# Substitutions in a minibinder against MsrB

The target is peptide methionine sulfoxide reductase MsrB, an enzyme that repairs oxidized methionine.

Target sequence: MGRKVVKSEEEWRKELDPEQYRVLRKKGTEAPFTGRYHGSRDPGTYVCAGCGRELFLSEDKFDSGCGWPSFSRPAGEVEEQEDLSHGMARTEVLCPDCGGHLGHVFDDGPRPTGLRYCINSASLRFKPRK

Starting 63-residue minibinder: QRKYGVKFSDEKFEKEFYEAAEEVEKKRGKLSKDELKELMKRRLEKKGFPDYDIQNLIYVVLN

Predicted complex (target, then binder):
């Protein structure tokens, strides 16, 4: 709807590598424990791999043990929508600027937020601080 | 059923999840946490759950 970043699928395919495209644009999910950032603790900011919008901070990242990067809260706003696929009723998380698929949010995360943003590494690019 | 904070849009998947969770609950204190994770993983894989959902459902039940 009012996306800040609008590109054709052909433009996205040219700019993204195949796995980034599959995840961000086709709602794919990377295999568990294979993503670049699932175990990372380096300080910095995780931005959308598609459009560069800041999405998550390293300070909010935690080890969930579930095989994907997990965050207790976003850096700012993210888009959320209901996802009824695969027999589940989950909450999909999208980049608000480009609409890229990021992953899902669950209510079983650590205090104080109680939230677990389970995010594909392929949807993110890390910008180190310092 | 209850209270893992997960929701299903398909009754077959809901039934299979709660059956797996009940078996895990009956075997708490008899099996290690890693053994319980593996038990649940095996049951959900057998029923066709995707890997993403399996890992998240294990976290929900055993965390």
């Amino acid at each position: 709807m009012g996306r800040k970043v609008v590109k054709s699928e052909e433009e996205w395919r040219k700019e993204l590598d195949p796995e980034q495209y599959r995840v961000l644009r086709k709602k794919g999910t990377e295999a568990p424990f294979t993503g670049r950032y699932h175990g990372s603790r380096d300080p910095g900011t995780y931005v959308c791999a598609g459009c560069g919008r800041e999405l998550f901070l390293s300070e909010d990242k935690f080890d969930s043990g579930c095989g994907w990067p997990s965050f207790s809260r976003p850096a700012g706003e993210v888009e959320e929508q209901e996802d009824l696929s695969h027999g589940m009723a989950r909450t999909e998380v999208l980049c608000p600027d480009c609409g890229g698929h990021l992953g899902h949010v669950f209510d079983d995360g650590p205090r104080p937020t109680g939230l677990r943003y389970c995010i594909n590494s392929a949807s993110l690019r890390f910008k180190p601080r310092k | 059923q209850r209270k893992y904070g997960v929701k299903f849009s398909d009754e077959k998947f809901e039934k299979e999840f709660y059956e797996a969770a009940e078996e895990v609950e009956k075997k708490r204190g008899k099996l290690s946490k890693d053994e319980l994770k593996e038990l649940m993983k095996r049951r959900l894989e057998k029923k066709g759950f995707p890997d993403y959902d399996i890992q998240n459902l294990i976290y929900v039940v055993l965390n």

The site spans target strand residues, including R90, H104, F106 and R116, and loops bearing W68, M88 and D108. All structures and binding outcomes here are computed, not measured.

Each design modifies the reference, the best design so far. Residues are the binder's unless labelled as the target's.

## V60A

A colleague expects V60A to bind more poorly than the starting design. Do you agree?

Prediction: No, it binds more strongly in the model and becomes the reference. On helix 3, valine and alanine both only graze target D108, while F13 loses contact with target G87. The contacts do not explain the gain; alanine's preference for helices may contribute.

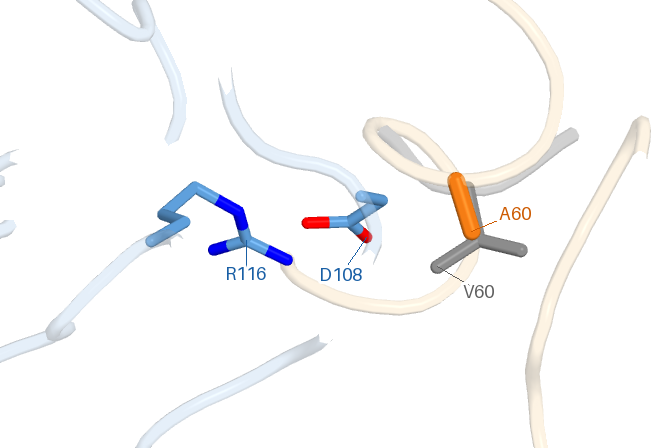
V60A near target D108 and R116, with the old side chain gray, the new orange and target residues blue. Dashes in these pictures mark polar contacts in a single prediction; the discussion ignores those that don't recur across predictions.

## Q55Y/Y59F

Would one anticipate weaker binding from Q55Y/Y59F?

Prediction: No, much better binding is anticipated, and both helix 3 substitutions are kept. Q55 touches target W68, whereas Y55 also reaches target P32, F33 and C66, a nonpolar patch that plausibly suits a ring. F59 retains target S64, D108 and R116 and adds C66. This design alone cannot apportion the credit.

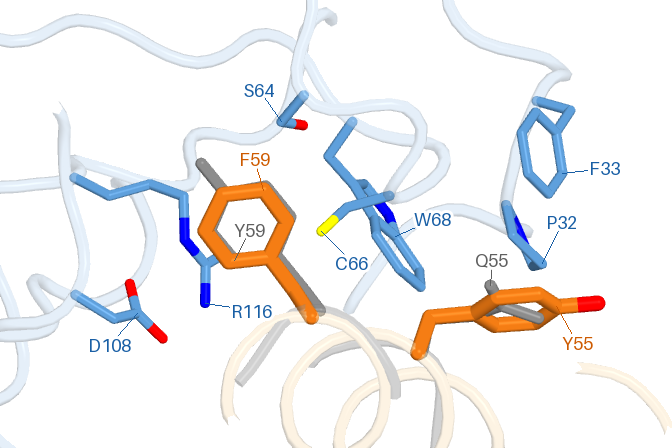
Q55Y/Y59F with target P32, F33, C66, W68 and R116.

## F8L/Y52N/N56D

What does F8L/Y52N/N56D do to predicted affinity?

Prediction: It lowers it sharply, leaving no reliable pose. In the reference, loop residue F8 rests against target M88. On helix 3, Y52 nestles among target T29, W68, H104 and C118, and N56 hydrogen-bonds to target R116. Losing aromatic packing could be responsible, but no substitution is isolated.

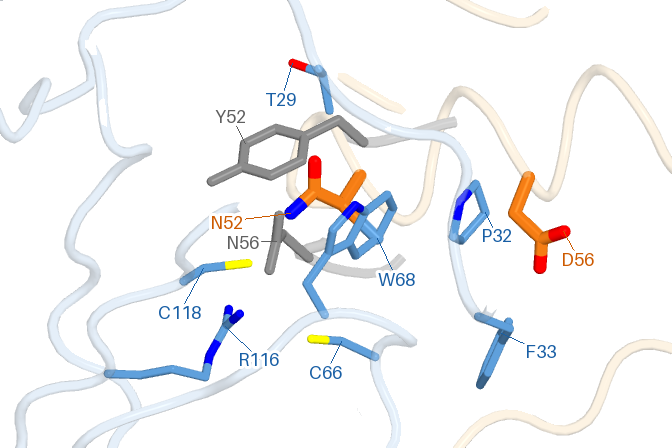
Y52N and N56D with target T29, W68, R116 and C118.

## D53S

Would D53S be preferred over the reference?

Prediction: No, the reference is expected to bind far better. D53, on helix 3, lies against target M88 and forms a salt bridge with target R90. Short, neutral serine cannot pair charges, which probably explains why the variant cannot be placed with confidence.

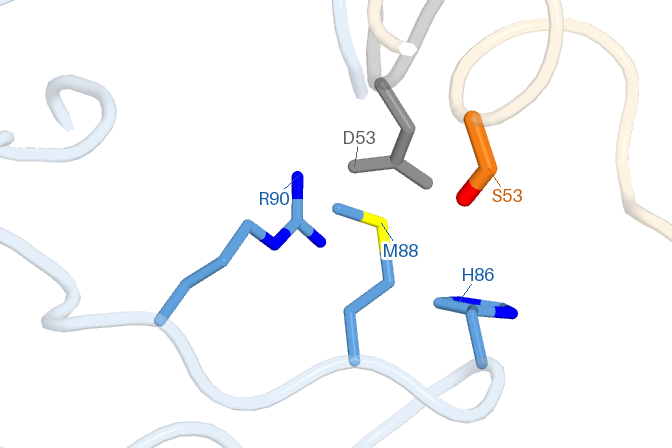
D53S with target H86, M88 and R90.

## S9H/Y52L/F59W

What is the verdict on S9H/Y52L/F59W?

Prediction: Unfavorable, with much weaker computed binding and an uncertain pose. Loop residue S9 normally hydrogen-bonds to the backbone of target L84 and M88. Histidine may not fit there, leucine lacks the ring and hydroxyl of Y52, and tryptophan may crowd position 59.

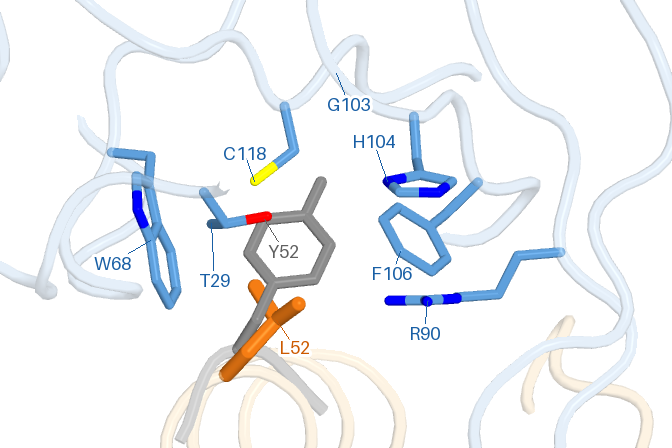
Y52L with target T29, W68, H104 and C118.

## P50N

Might P50N make this a weaker binder in the model?

Prediction: Not weaker, just about equivalent, so the reference stands. This loop proline leans on target H86, which asparagine only brushes. Y52 gains contact with target R90 but loses hydrogen bonds to the backbone of target H104 and C118. Proline itself seems dispensable.

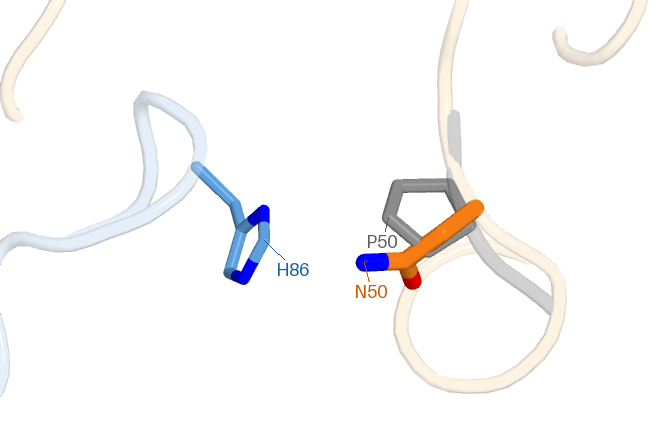
P50N with target H86.

## S9W/P50N/D53W

Is a colleague justified in expecting poorer binding from S9W/P50N/D53W?

Prediction: Yes, modelled binding is far poorer, with no dependable pose. Since P50N alone is tolerated, suspicion falls on the tryptophans: D53W removes the charge that pairs with target R90, and S9W adds bulk close to the target backbone.

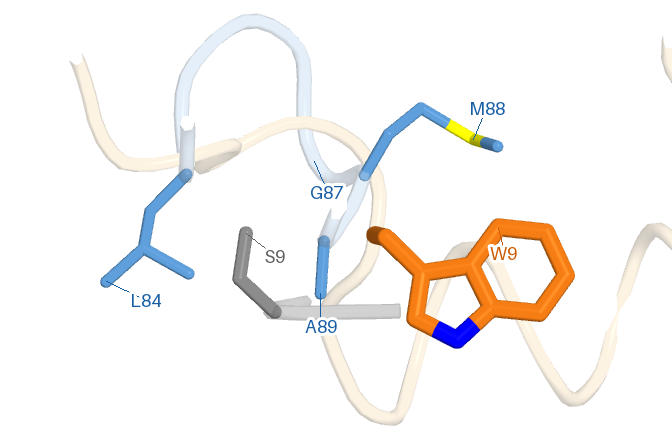
S9W, laid onto the reference pose, with target L84, G87, M88 and A89.

## F13S

Would one anticipate F13S to bind less well than the reference?

Prediction: No, comparable binding is anticipated, and F13 stays. Either side chain on helix 1 contacts target G87, suggesting the ring is unnecessary. D10 loses its backbone hydrogen bond to target G87, and D53 its packing against target M88, at little apparent cost.

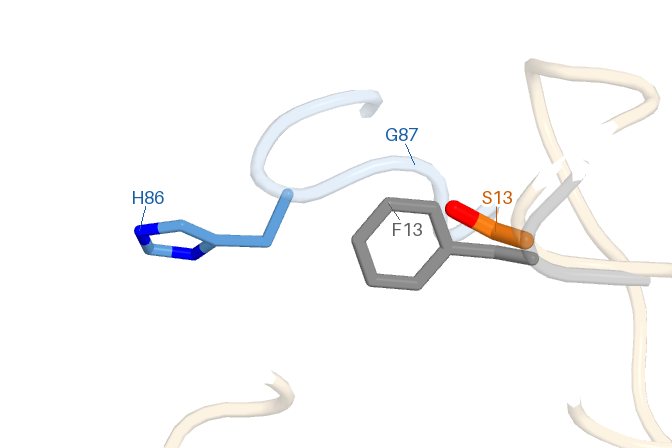
F13S with target H86 and G87.

## Y52F/N56H

How does Y52F/N56H affect computed affinity?

Prediction: It lowers it greatly, and no convincing pose emerges. Phenylalanine lacks the hydroxyl available to Y52 for hydrogen bonding with target H104 and the backbone of target C118. Histidine may disturb the bond from position 56 to target R116. Either substitution could be responsible.

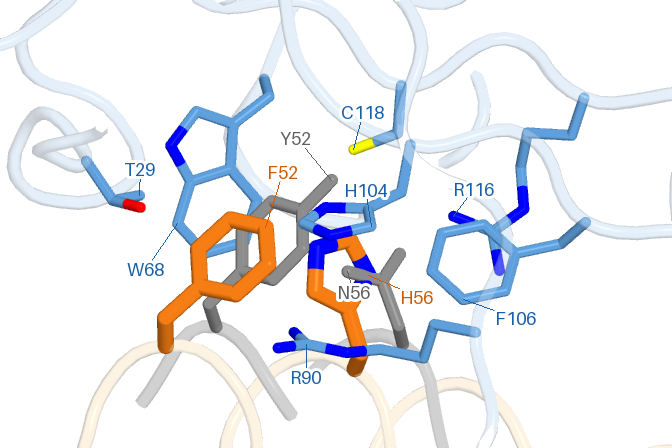
Y52F/N56H with target W68, H104, F106, R116 and C118.

## D10F/F13N/L57R

Would D10F/F13N/L57R be preferred for engaging the target?

Prediction: No, the reference is modelled to bind far better, and the variant's placement is unresolved. Loop residue D10 and F13 normally meet target G87, while L57 on helix 3 touches target M88. Arginine may suit that nonpolar contact poorly, though the other substitutions could also hurt.

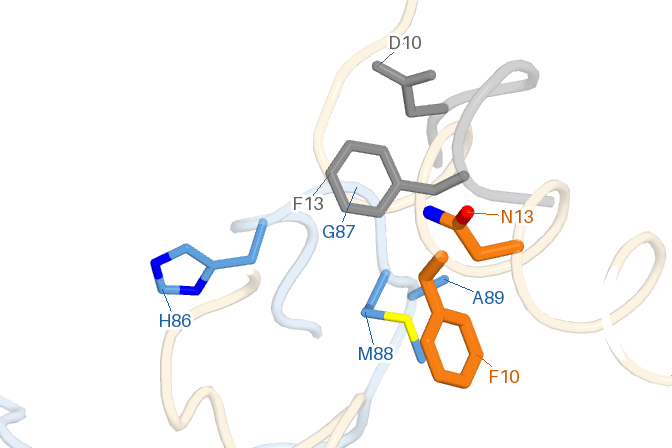
D10F and F13N, laid onto the reference pose, with target H86, G87, M88 and A89.

## F8L/F13Y

What is the verdict on F8L/F13Y?

Prediction: Unfavorable, with much weaker binding expected. L8 still touches target M88, and Y13 target G87. However, S9 loses its hold on target L84, and Y52 loses its hydrogen bond to the target H104 backbone while gaining contact with target R90. The damage may therefore be indirect, through a shift in how the binder sits.

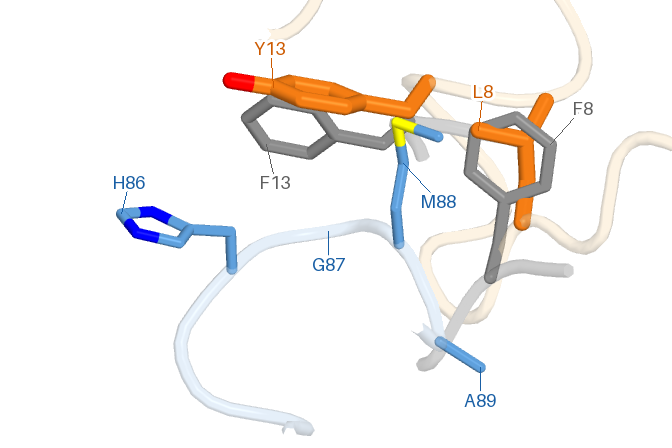
F8L/F13Y with target H86, G87, M88 and A89.

## E19K/F59Y

Could you say whether E19K/F59Y weakens predicted binding?

Prediction: It is about equivalent, and neither substitution is kept. Position 19, on helix 1, makes no lasting target contact with either residue. Y59 retains target S64, D108 and R116 but loses C66. Tolerance of this reversal suggests that Q55Y supplies most of the Q55Y/Y59F gain.

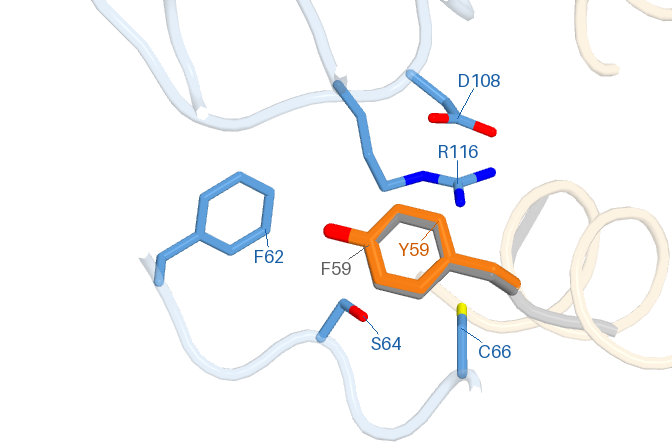
F59Y with target S64, C66, D108 and R116.

## N56Y

A colleague expects N56Y to bind more poorly than the reference. Is that so?

Prediction: Yes, computed binding is far poorer, without a trustworthy pose. N56 sits against target F106 while hydrogen-bonding to target R116. Tyrosine is probably too large to preserve that arrangement.

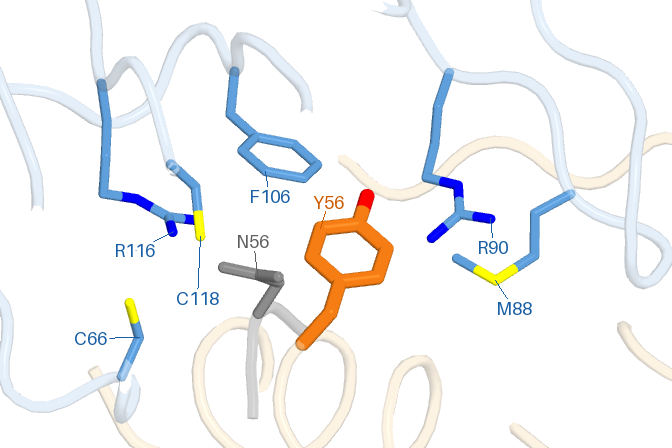
N56Y with target R90, F106 and R116.

## Y52K/Y55Q

Would one anticipate Y52K/Y55Q to bind less well?

Prediction: Yes, much weaker binding is anticipated, and the pose is uncertain. Lysine puts a flexible, charged chain where Y52 meets target W68 and H104, while glutamine removes the ring covering target P32 and F33. Both plausibly contribute.

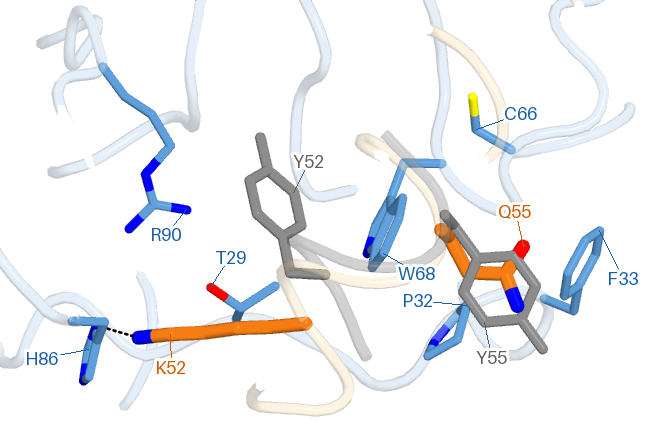
Y52K/Y55Q with target T29, P32, F33, C66 and W68.

## D10Q/D53S/N56W

What does D10Q/D53S/N56W do to modelled affinity?

Prediction: It lowers it steeply, leaving no credible pose. D53S is already damaging alone, and tryptophan probably crowds target F106 and R116, as inferred for N56Y. The effect of D10Q, beside target G87, cannot be separated.

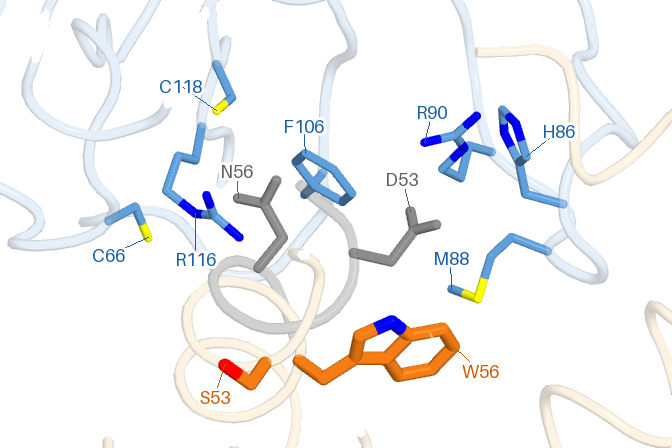
D53S and N56W, laid onto the reference pose, with target M88, R90, F106 and R116.

## P50Q/D51L/A60R

Would P50Q/D51L/A60R be preferred over the reference?

Prediction: Yes, it is expected to bind better and becomes the reference. Where A60 grazes target D108, R60 forms salt bridges with target D107 and D108. Q50 keeps contact with target H86. On helix 3, D51 rests against target P32, whereas L51 only skims target P32 and W68. Elsewhere, F49 gains packing against target M88, and D53 against target R90. The new charge pairing is a likely contributor, though A60R is not tested alone.

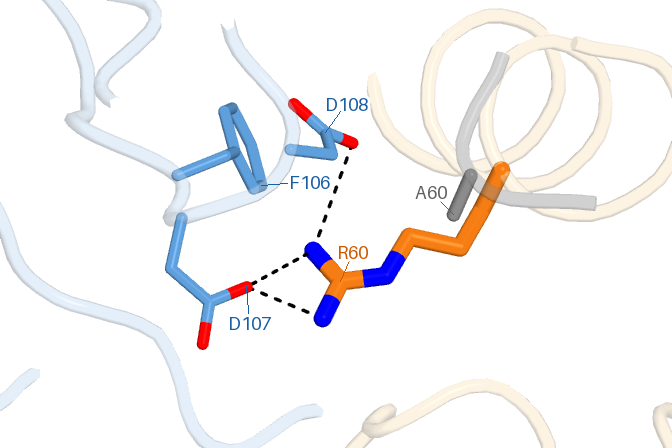
A60R with target F106, D107 and D108.

## Combined substitutions: P50Q/D51L/Q55Y/Y59F/V60R

Best design overall: QRKYGVKFSDEKFEKEFYEAAEEVEKKRGKLSKDELKELMKRRLEKKGFQLYDIYNLIFRVLN

It is predicted to bind far better than the start, with a confidently modelled interface.

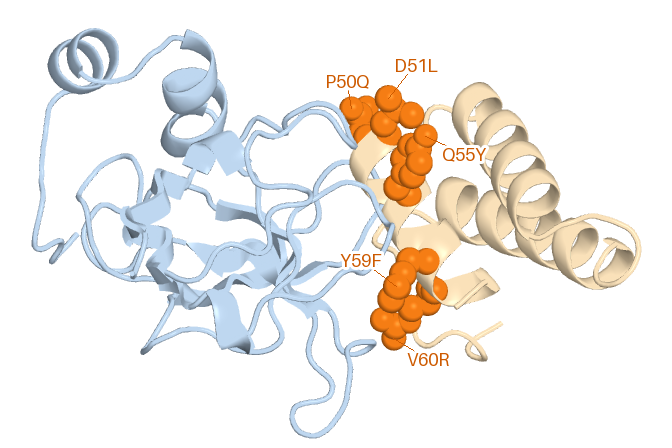
The final complex, with the target pale blue, the binder pale orange and side chains differing from the start as orange spheres.

## What MsrB wants from a binder

The predictions favor an interface carried by helix 3: tyrosine at 52 for packing and hydrogen bonding at target H104 and C118, aspartate at 53 opposite target R90, and compact, polar asparagine at 56 beside target R116. They also favor an aromatic ring at 55 against target P32, F33 and W68, phenylalanine or tyrosine at 59, and probably arginine at 60 facing target D107 and D108. Nonpolar F8 and L57 meet target M88, while S9 and D10 hydrogen-bond to that loop's backbone. Positions 13 and 50 tolerate some change.

The predictions argue most directly against removing the charge at 53 or adding bulk at 56. Replacing F8, S9, D10, Y52 or L57 also looks risky, although that evidence comes only from combined substitutions.